# A minibinder for an NB-ARC domain-containing protein

A phenylalanine at the end of a short strand marks this site on an NB-ARC domain-containing protein from Malpighiales. It belongs to a hydrophobic patch flanked by a helix, loops and an open strand edge. Everything said here about structures and binding came from computational prediction, not measurement.

Target sequence (possibly a single domain): MKVAGCSMVTEIVANEEEGIKDEIIFSKLEILELHRLPSLTSFCSEKHSFDFPSLVEVTVEQCPGMKFFSNGALSTPKLRRVKLTEEDKKGSWVGNLNTTIQQLSTQTKAQIAESSSS

Starting binder, 93 residues: GKTYTLKLEFEFKDGKKRKFTVKFTVTSSDKDKISKKVANKIYNKLKKELNNEDNGVKKIKIELDGEDDSESSRLLSELMTYLFLMFALILNQ

The two are predicted to dock like this:
């Protein structure tokens, strides 16, 4: 029998006063910025569900290993753009946060390859 | 052991910012103890300080600095995930 997901949280016996739920909601967060996280591969690789009802913008700057946002269910009803730099006011958005990050990662690799082929 | 610096910045809706810097060292022999200790310390500090800023968090910035190695990578990702789960518990009140 395994406890998937937050196994580290379930093993923190002395600090169970604030239990962590499978469904995580950030009701007031409008902007998330991940900056210079060289080992990051995703925001969450577990099957937690995330709800970001107010999230409008995500910046993922200098996170070269990041391929997707999360493996669980993801609700971002107000999200309009994902940016690779803070200076990019336009950003990218294809209707899904995971897909947008995946496409940006693929486009960056293609552009780097094209630049180095001279 | 490898040493890491975690920097957290919270920007609130009134424009106020709070910054936290946590340094910790990861070794194979202390892996579970260090993770619990760091997580509990961060949680208690954030709960106290963010409860005083009861106007909602607009932006979270996370930066982690340190050497990338395979033994620490999983632990660091789980620590980041745990911190975000705790942010949900603290910030949705």
């Amino acid at each position: 029998m395994k406890v998937a997901g937050c196994s580290m949280v379930t093993e923190i016996v002395a600090n169970e006063e604030e239990g962590i739920k499978d469904e995580i909601i950030f009701s007031k967060l409008e902007i998330l910025e991940l900056h210079r996280l060289p080992s990051l591969t995703s925001f969450c690789s577990e099957k937690h569900s995330f709800d970001f009802p107010s999230l409008v913008e995500v910046t993922v700057e200098q996170c070269p290993g990041m391929k997707f946002f999360s493996n669980g269910a993801l609700s971002t009803p107000k999200l309009r753009r994902v940016k690779l730099t803070e200076e990019d006011k336009k950003g990218s958005w294809v209707g899904n946060l995971n897909t947008t990050i995946q496409q940006l990662s693929t486009q960056t690799k293609a552009q780097i390859a094209e630049s180095s082929s001279s | 052991g490898k040493t890491y610096t975690l920097k957290l910045e919270f920007e609130f809706k009134d424009g106020k910012k709070r910054k936290f810097t946590v340094k910790f060292t990861v070794t194979s022999s202390d892996k579970d103890k260090i993770s619990k200790k760091v997580a509990n310390k961060i949680y208690n500090k954030l709960k106290k300080e963010l409860n005083n800023e009861d106007n909602g968090v607009k932006k979270i910035k996370i930066e982690l600095d340190g050497e990338d190695d395979s033994e620490s990578s999983r632990l660091l990702s789980e620590l980041m995930t745990y911190l975000f789960l705790m942010f949900a518990l603290i910030l949705n009140q």

The binder's strand 3 paired with the target backbone from Glu30 to His35, while its helix 2 covered the patch around target Phe26. Each mutant was made from, and compared with, the best design up to that point, called the working design. Mutated residues are the binder's, and their partners are the target's.

## Helix 2 and the Phe26 patch

F84K+L85F+N92Q replaced Phe84, which lay against Phe26, Leu32 and Phe43; Leu85, which touched Ile24; and Asn92, which hydrogen-bonded to Ile25 and Ser27. The predicted effect was neutral. In a shifted pose, Lys84 formed a salt bridge with Glu46, Phe85 met His48 and Gln92 lost the hydrogen bonds, so gains may have offset losses.

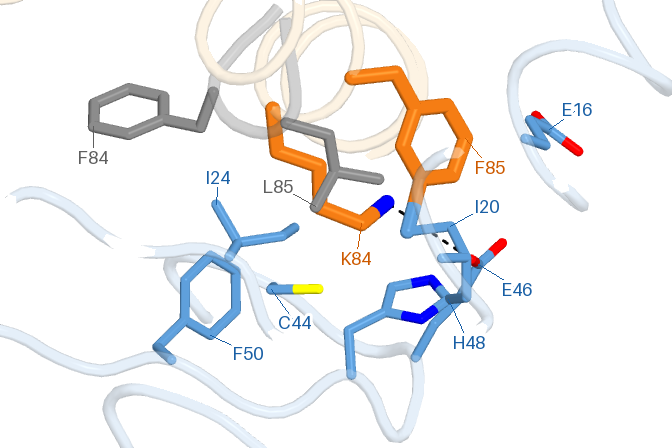
F84K and L85F near target Ile24, Glu46 and His48, with old side chains gray, new ones orange and target residues blue. Here and below, any dashes link polar atoms that lie close in one sampled model; the text goes by what most predictions agree on, which may be fewer bonds.

L79I altered a helix 2 residue with no lasting target contact. It was computed to be unfavorable, and no reliable binding mode emerged. Contacts did not explain this, although β-branched isoleucine suits a helix less well than leucine.

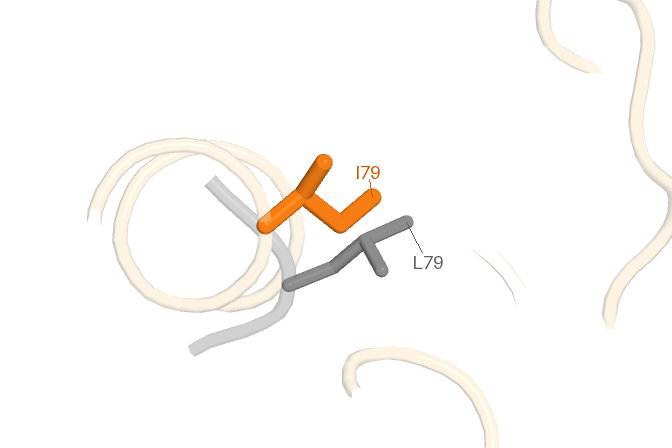
L79I, with no target residue close enough to draw.

F84K alone again removed the ring from Phe26, Leu32 and Phe43. Predicted stability was essentially unchanged. Lysine retained Phe43, presumably through its aliphatic stem, and a shift brought binder Met86 to target Val9. The ring appeared dispensable.

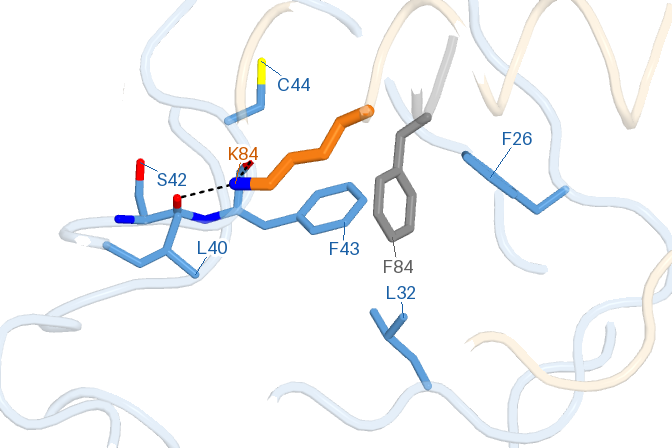
F84K with target Phe26, Leu32 and Phe43.

## Helix 1 and the paired strands

S35G removed a helix 1 side chain that only grazed Met8. The computed effect was neutral. The pose moved and glycine made no steady contact, suggesting that serine had contributed little.

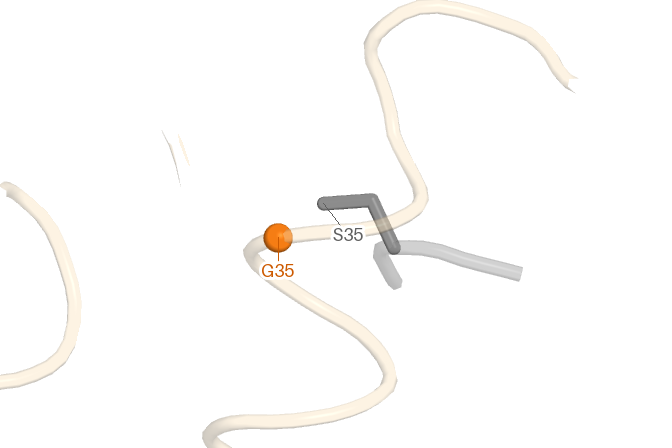
S35G, with the old binder laid onto the new pose and no target residue close enough to draw.

K58F changed a strand residue that rested against Glu30 and made backbone bonds with Glu30 and Ile31. It was predicted to leave stability about the same. Phe58 kept its Glu30 contacts but lost the Ile31 bond as the pose shifted, so the positive charge seemed unnecessary.

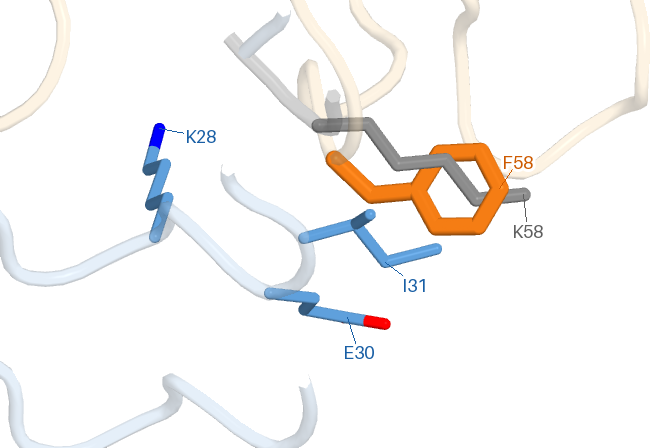
K58F beside target Lys28, Glu30 and Ile31.

K59L+I60T+I62F altered the middle of strand 3. Lys59 had formed a salt bridge with Glu33, while Ile60 and Ile62 paired with the target backbone and lay against Leu29, Leu32, Leu34 and Leu37. The predicted effect was negative, and the complex could not be modelled with confidence. The lost charge or a poorer fit among the leucines could have been responsible.

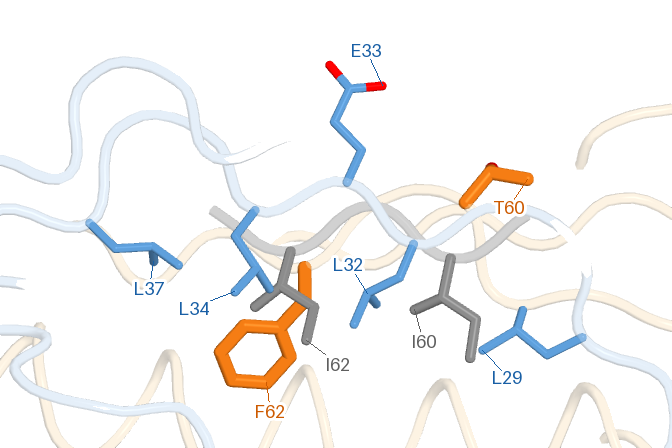
I62F and I60T laid onto the earlier pose, near target Leu29, Leu32, Leu34 and Leu37.

## Around Cys44 and the strand edge

T81Y enlarged a helix 2 residue that just brushed Cys44. It was predicted to stabilize the complex greatly and became the working design. Tyrosine reached Ile24, Cys44 and His48, and in the adjusted pose binder Met80 met target Phe43. The ring probably covered surface that threonine was too short to reach.

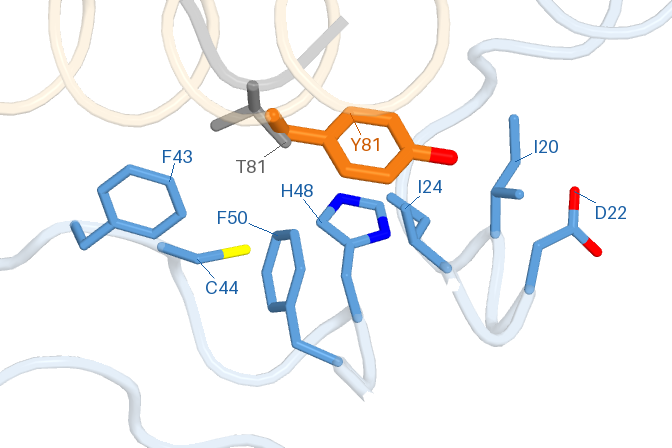
T81Y among target Ile24, Cys44 and His48.

V57M+K59F+I60N replaced Val57, loosely near Lys28 and Leu29; Lys59, now bridging Glu33 and Glu86; and Ile60, against Leu29 and Leu32. This was computed to be highly unfavorable, leaving no trustworthy pose. Losing the salt bridges and putting a polar amide among leucines were both plausible causes.

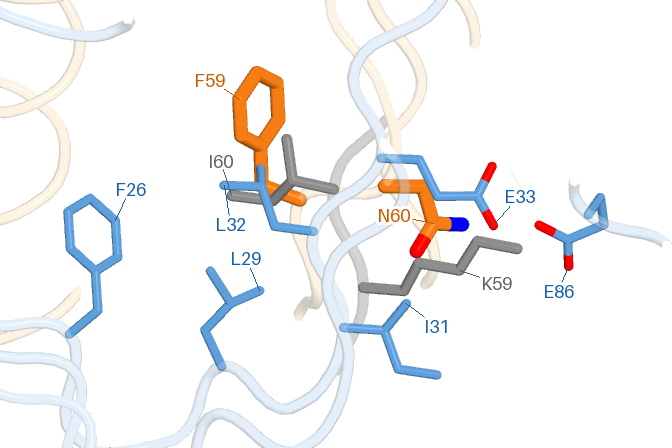
K59F and I60N laid onto the earlier pose, near target Leu29, Leu32, Glu33 and Glu86.

E63D shortened an acid that touched His35 and formed a salt bridge with Arg36. The prediction hardly moved. Aspartate kept both partners, and binder Leu64 gained a backbone bond with target His35, so either length seemed to fit.

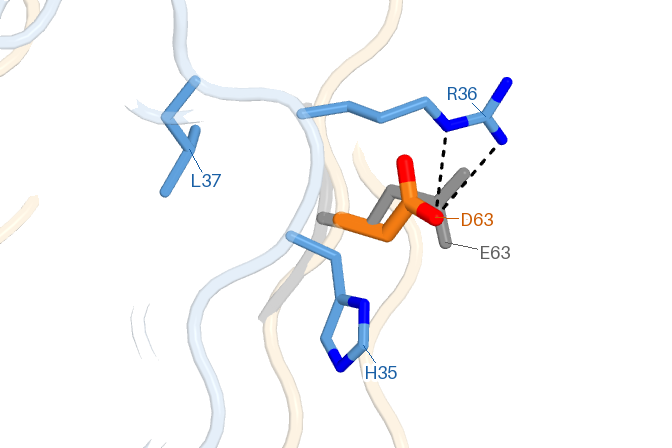
E63D beside target His35 and Arg36.

F84I put a branched aliphatic side chain where the ring met Phe26, Leu32 and Phe43. The predicted effect was positive, and the mutation was carried forward. Ile84 contacted Ile24, Phe26, Phe43, Cys44 and Phe50, while binder helix 1 gained contacts with target Met8 and Val9. Since lysine had brought no gain here, a compact hydrophobic shape probably seated the binder better.

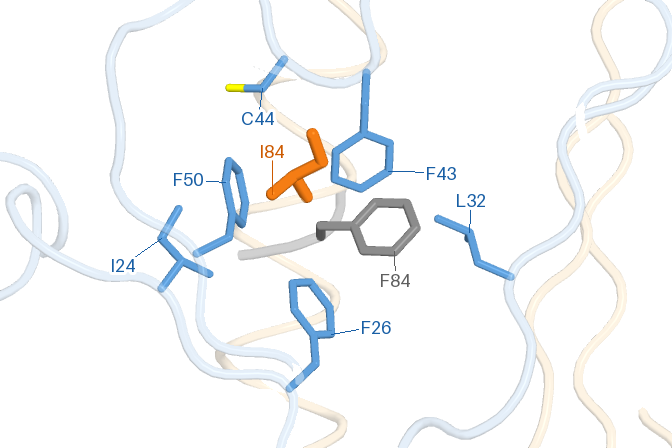
F84I among target Ile24, Phe26, Phe43, Cys44 and Phe50.

## The Ser39 loop and outlying contacts

L76Q introduced an amide where leucine lay along Leu37, Ser39 and Leu40. It was computed to be neutral and was not kept. Gln76 hydrogen-bonded to the backbone of Ser39 and Leu40, perhaps only compensating for reduced hydrophobic burial.

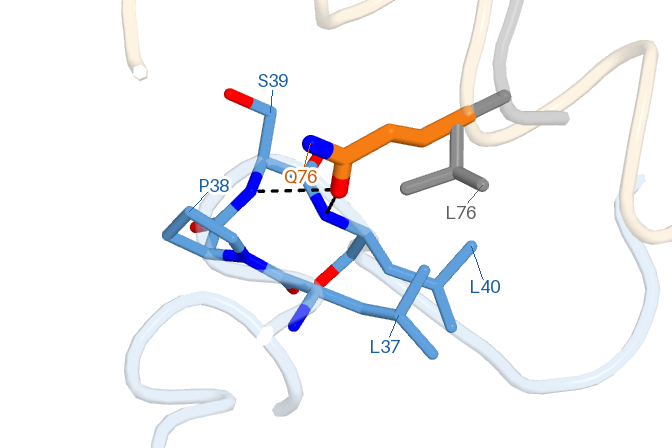
L76Q against target Leu37, Ser39 and Leu40.

A39G+D68E+L85F changed Ala39, which touched Val9; Asp68, which touched Pro38 and hydrogen-bonded to Ser39; and Leu85, then against Val13 and Glu16. Together they were predicted to destabilize the complex. Gly39 lost its contact, Glu68 lost the hydrogen bond, and Phe85 turned to Ile24 and His48 while binder Tyr81 left target Cys44. Any of these might have contributed.

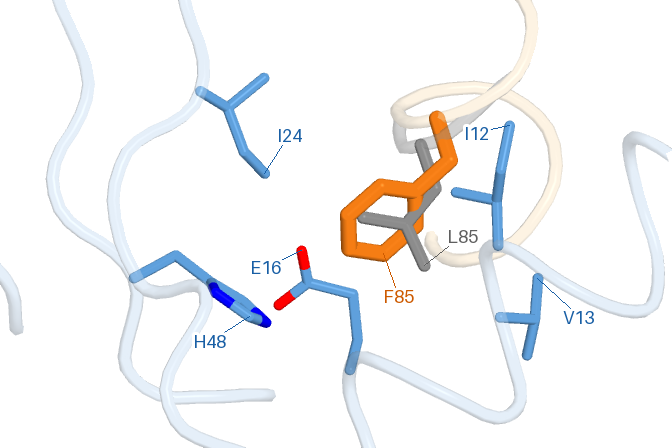
L85F near target Val13, Glu16, Ile24 and His48.

G56P+S73K+L76Q altered Gly56, in faint contact with Lys28; Ser73, bonded to the Ser39 backbone; and Leu76, along the same loop. The combination was computed to be favorable and became the working design. Pro56 rested against Lys28, Lys73 lay on Ser39, and Gln76 again bonded to the loop backbone. Binder helix 1 also gained contacts with target Ser7 and Met8. Proline may have stiffened its loop, but only L76Q had been tested alone, without benefit, so the source of the gain remained open.

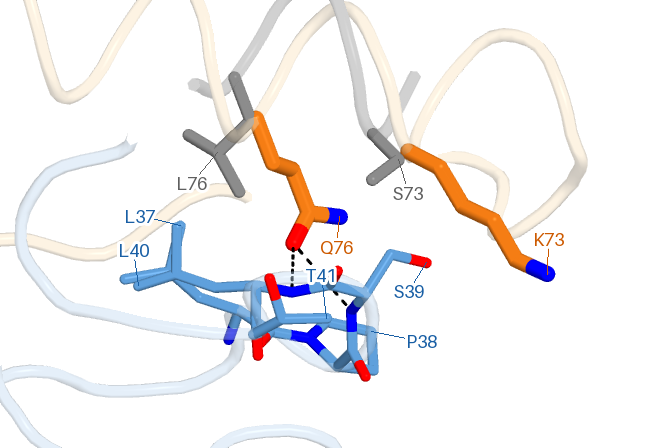
L76Q and S73K along target Leu37, Pro38, Ser39 and Leu40.

K58H+E63L+L85M replaced residues touching Glu30, the His35 and Arg36 pair, and Ile12, respectively. The net predicted effect was negligible. His58 added a hydrogen bond to Glu30, Leu63 kept both neighbors and Met85 also reached Ile24. Helix 1 contacts with target Met8 and Glu11 were lost, possibly cancelling these gains.

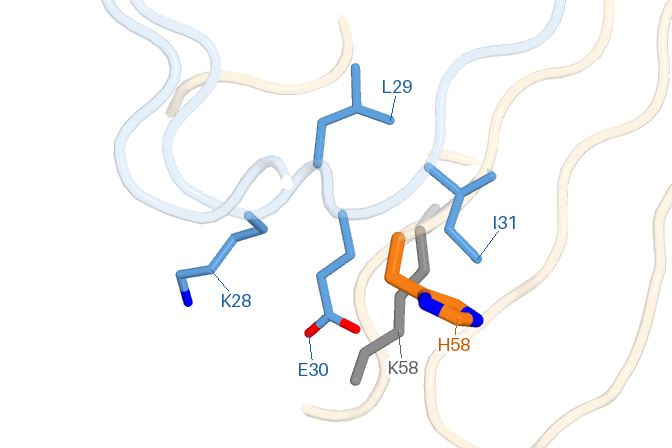
K58H beside target Lys28, Glu30 and Ile31.

Q76I removed the amide bonded to the backbone of Ser39 and Leu40. The mutant was computed to be about as stable as the working design. Ile76 only skimmed Leu37 and Ser39, further suggesting that those hydrogen bonds added little.

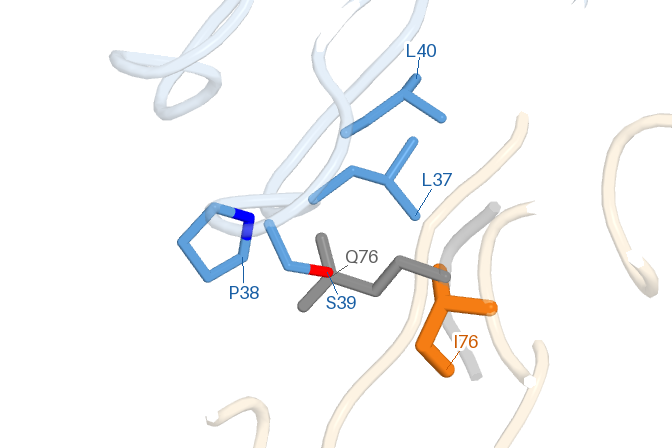
Q76I near target Leu37, Ser39 and Leu40.

## Strand 3 and its flanking loops

L64P placed proline at a strand position that touched Leu37. The predicted effect was strongly negative. Pro64 still met Leu37 and made a backbone bond to Arg36, but binder Asp65 lost its salt bridge to target Arg36, and binder Asp68 left target Pro38. Proline's constrained backbone probably distorted the strand and the following loop.

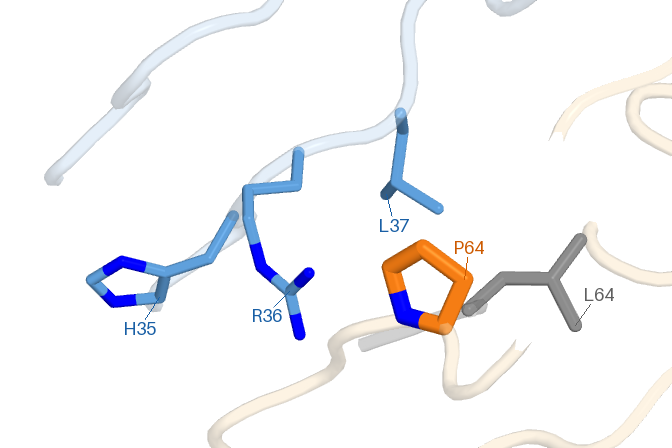
L64P with target His35, Arg36 and Leu37.

V57D+D68L+Q76Y changed Val57, weakly touching Lys28 and Leu29, together with Asp68 and Gln76, both hydrogen-bonded to the Ser39 loop. It was predicted to destabilize the complex severely, and no dependable arrangement was found. A charge near Leu29, lost loop bonds or tyrosine's bulk could each have mattered.

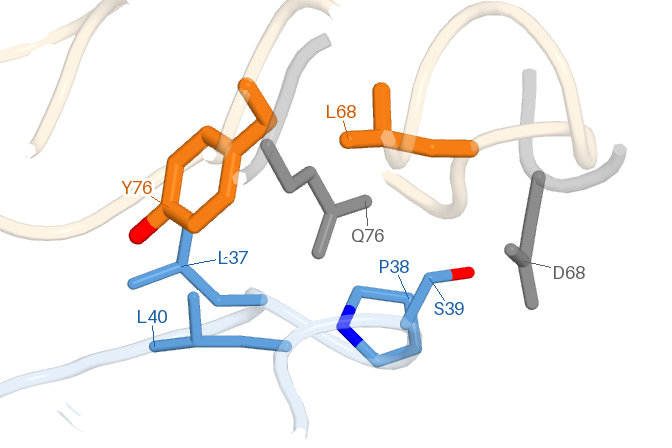
Q76Y and D68L laid onto the earlier pose, beside target Leu37, Pro38, Ser39 and Leu40.

K58N shortened the residue lying against Glu30 and paired with the Glu30 and Ile31 backbone. It was computed to be unfavorable. Asn58 kept those contacts, although helix 1 lost some with target Ser7, Met8 and Glu11. Local contacts did not explain the result. Given the tolerance for phenylalanine and histidine, asparagine's weak strand preference was a likelier cause than lost charge.

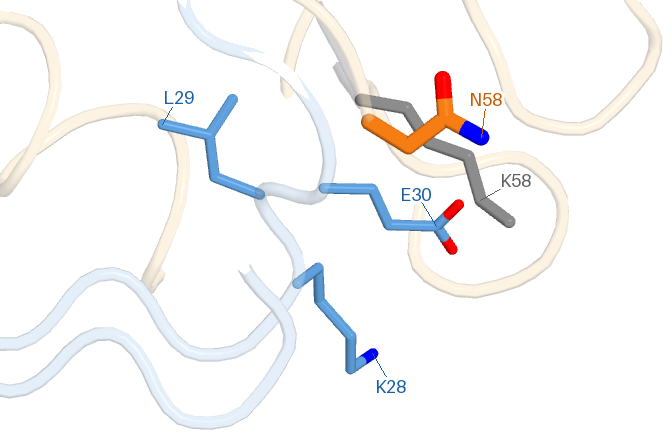
K58N beside target Lys28, Leu29 and Glu30.

I60Y enlarged a residue that touched Leu29 and paired with Ile31 and Glu33. The predicted effect was negative and large. Tyr60 kept the backbone bonds but traded Leu29 for Leu32, and helix 1 lost hydrogen bonds to target Met8 and Glu11. The ring was probably too bulky for this space.

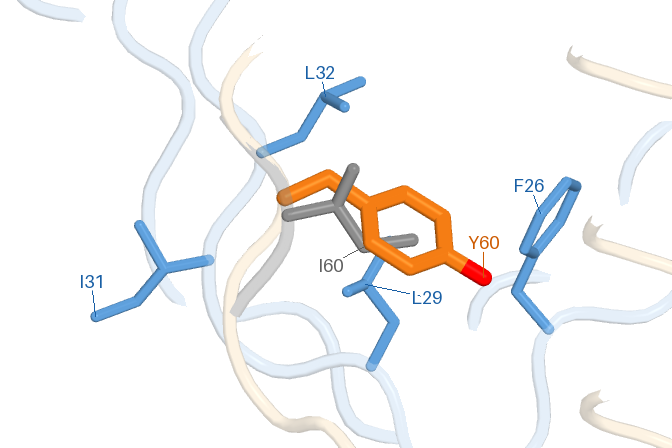
I60Y among target Phe26, Leu29, Ile31 and Leu32.

## What the target wants

The best design carried G56P+S73K+L76Q+T81Y+F84I. It had a confidently modelled interface and was predicted to be far more favorable than the start.

Final sequence: GKTYTLKLEFEFKDGKKRKFTVKFTVTSSDKDKISKKVANKIYNKLKKELNNEDNPVKKIKIELDGEDDSESKRLQSELMYYLILMFALILNQ

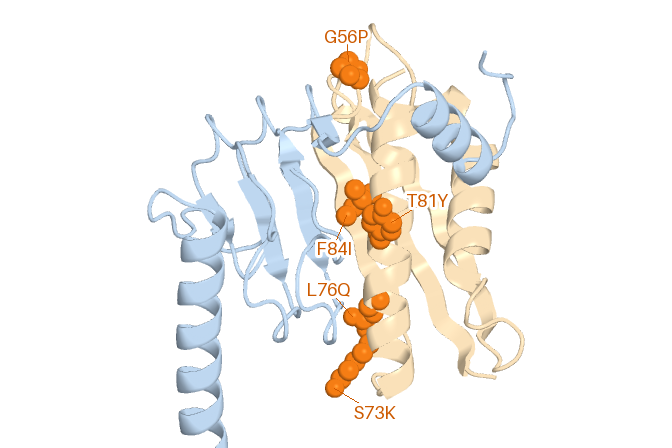
The final complex, with the target pale blue, the binder pale orange and side chains that differ from the start as orange spheres.

The predictions favored an intact binder strand paired with target Glu30 to His35, and a helix covering the Phe26 patch. The clearest preferences were tyrosine at binder position 81, reaching target Cys44 and His48, and compact, hydrophobic isoleucine at position 84, against target Phe26, Phe43 and Phe50. They also favored keeping binder Ile60 beside target Leu29. Binder Lys59, facing target Glu33, and Asp68, bonded to target Ser39, looked worth retaining, though neither was changed alone. Binder Pro56 and Lys73 were supported only in combination with Gln76.

Binder position 63 accepted either acid or leucine, and position 76 accepted leucine, glutamine or isoleucine. The predictions argued against tyrosine at binder position 60, proline at 64, asparagine at 58, isoleucine at 79, and combined mutations that removed both the charge at 59 and the isoleucine at 60.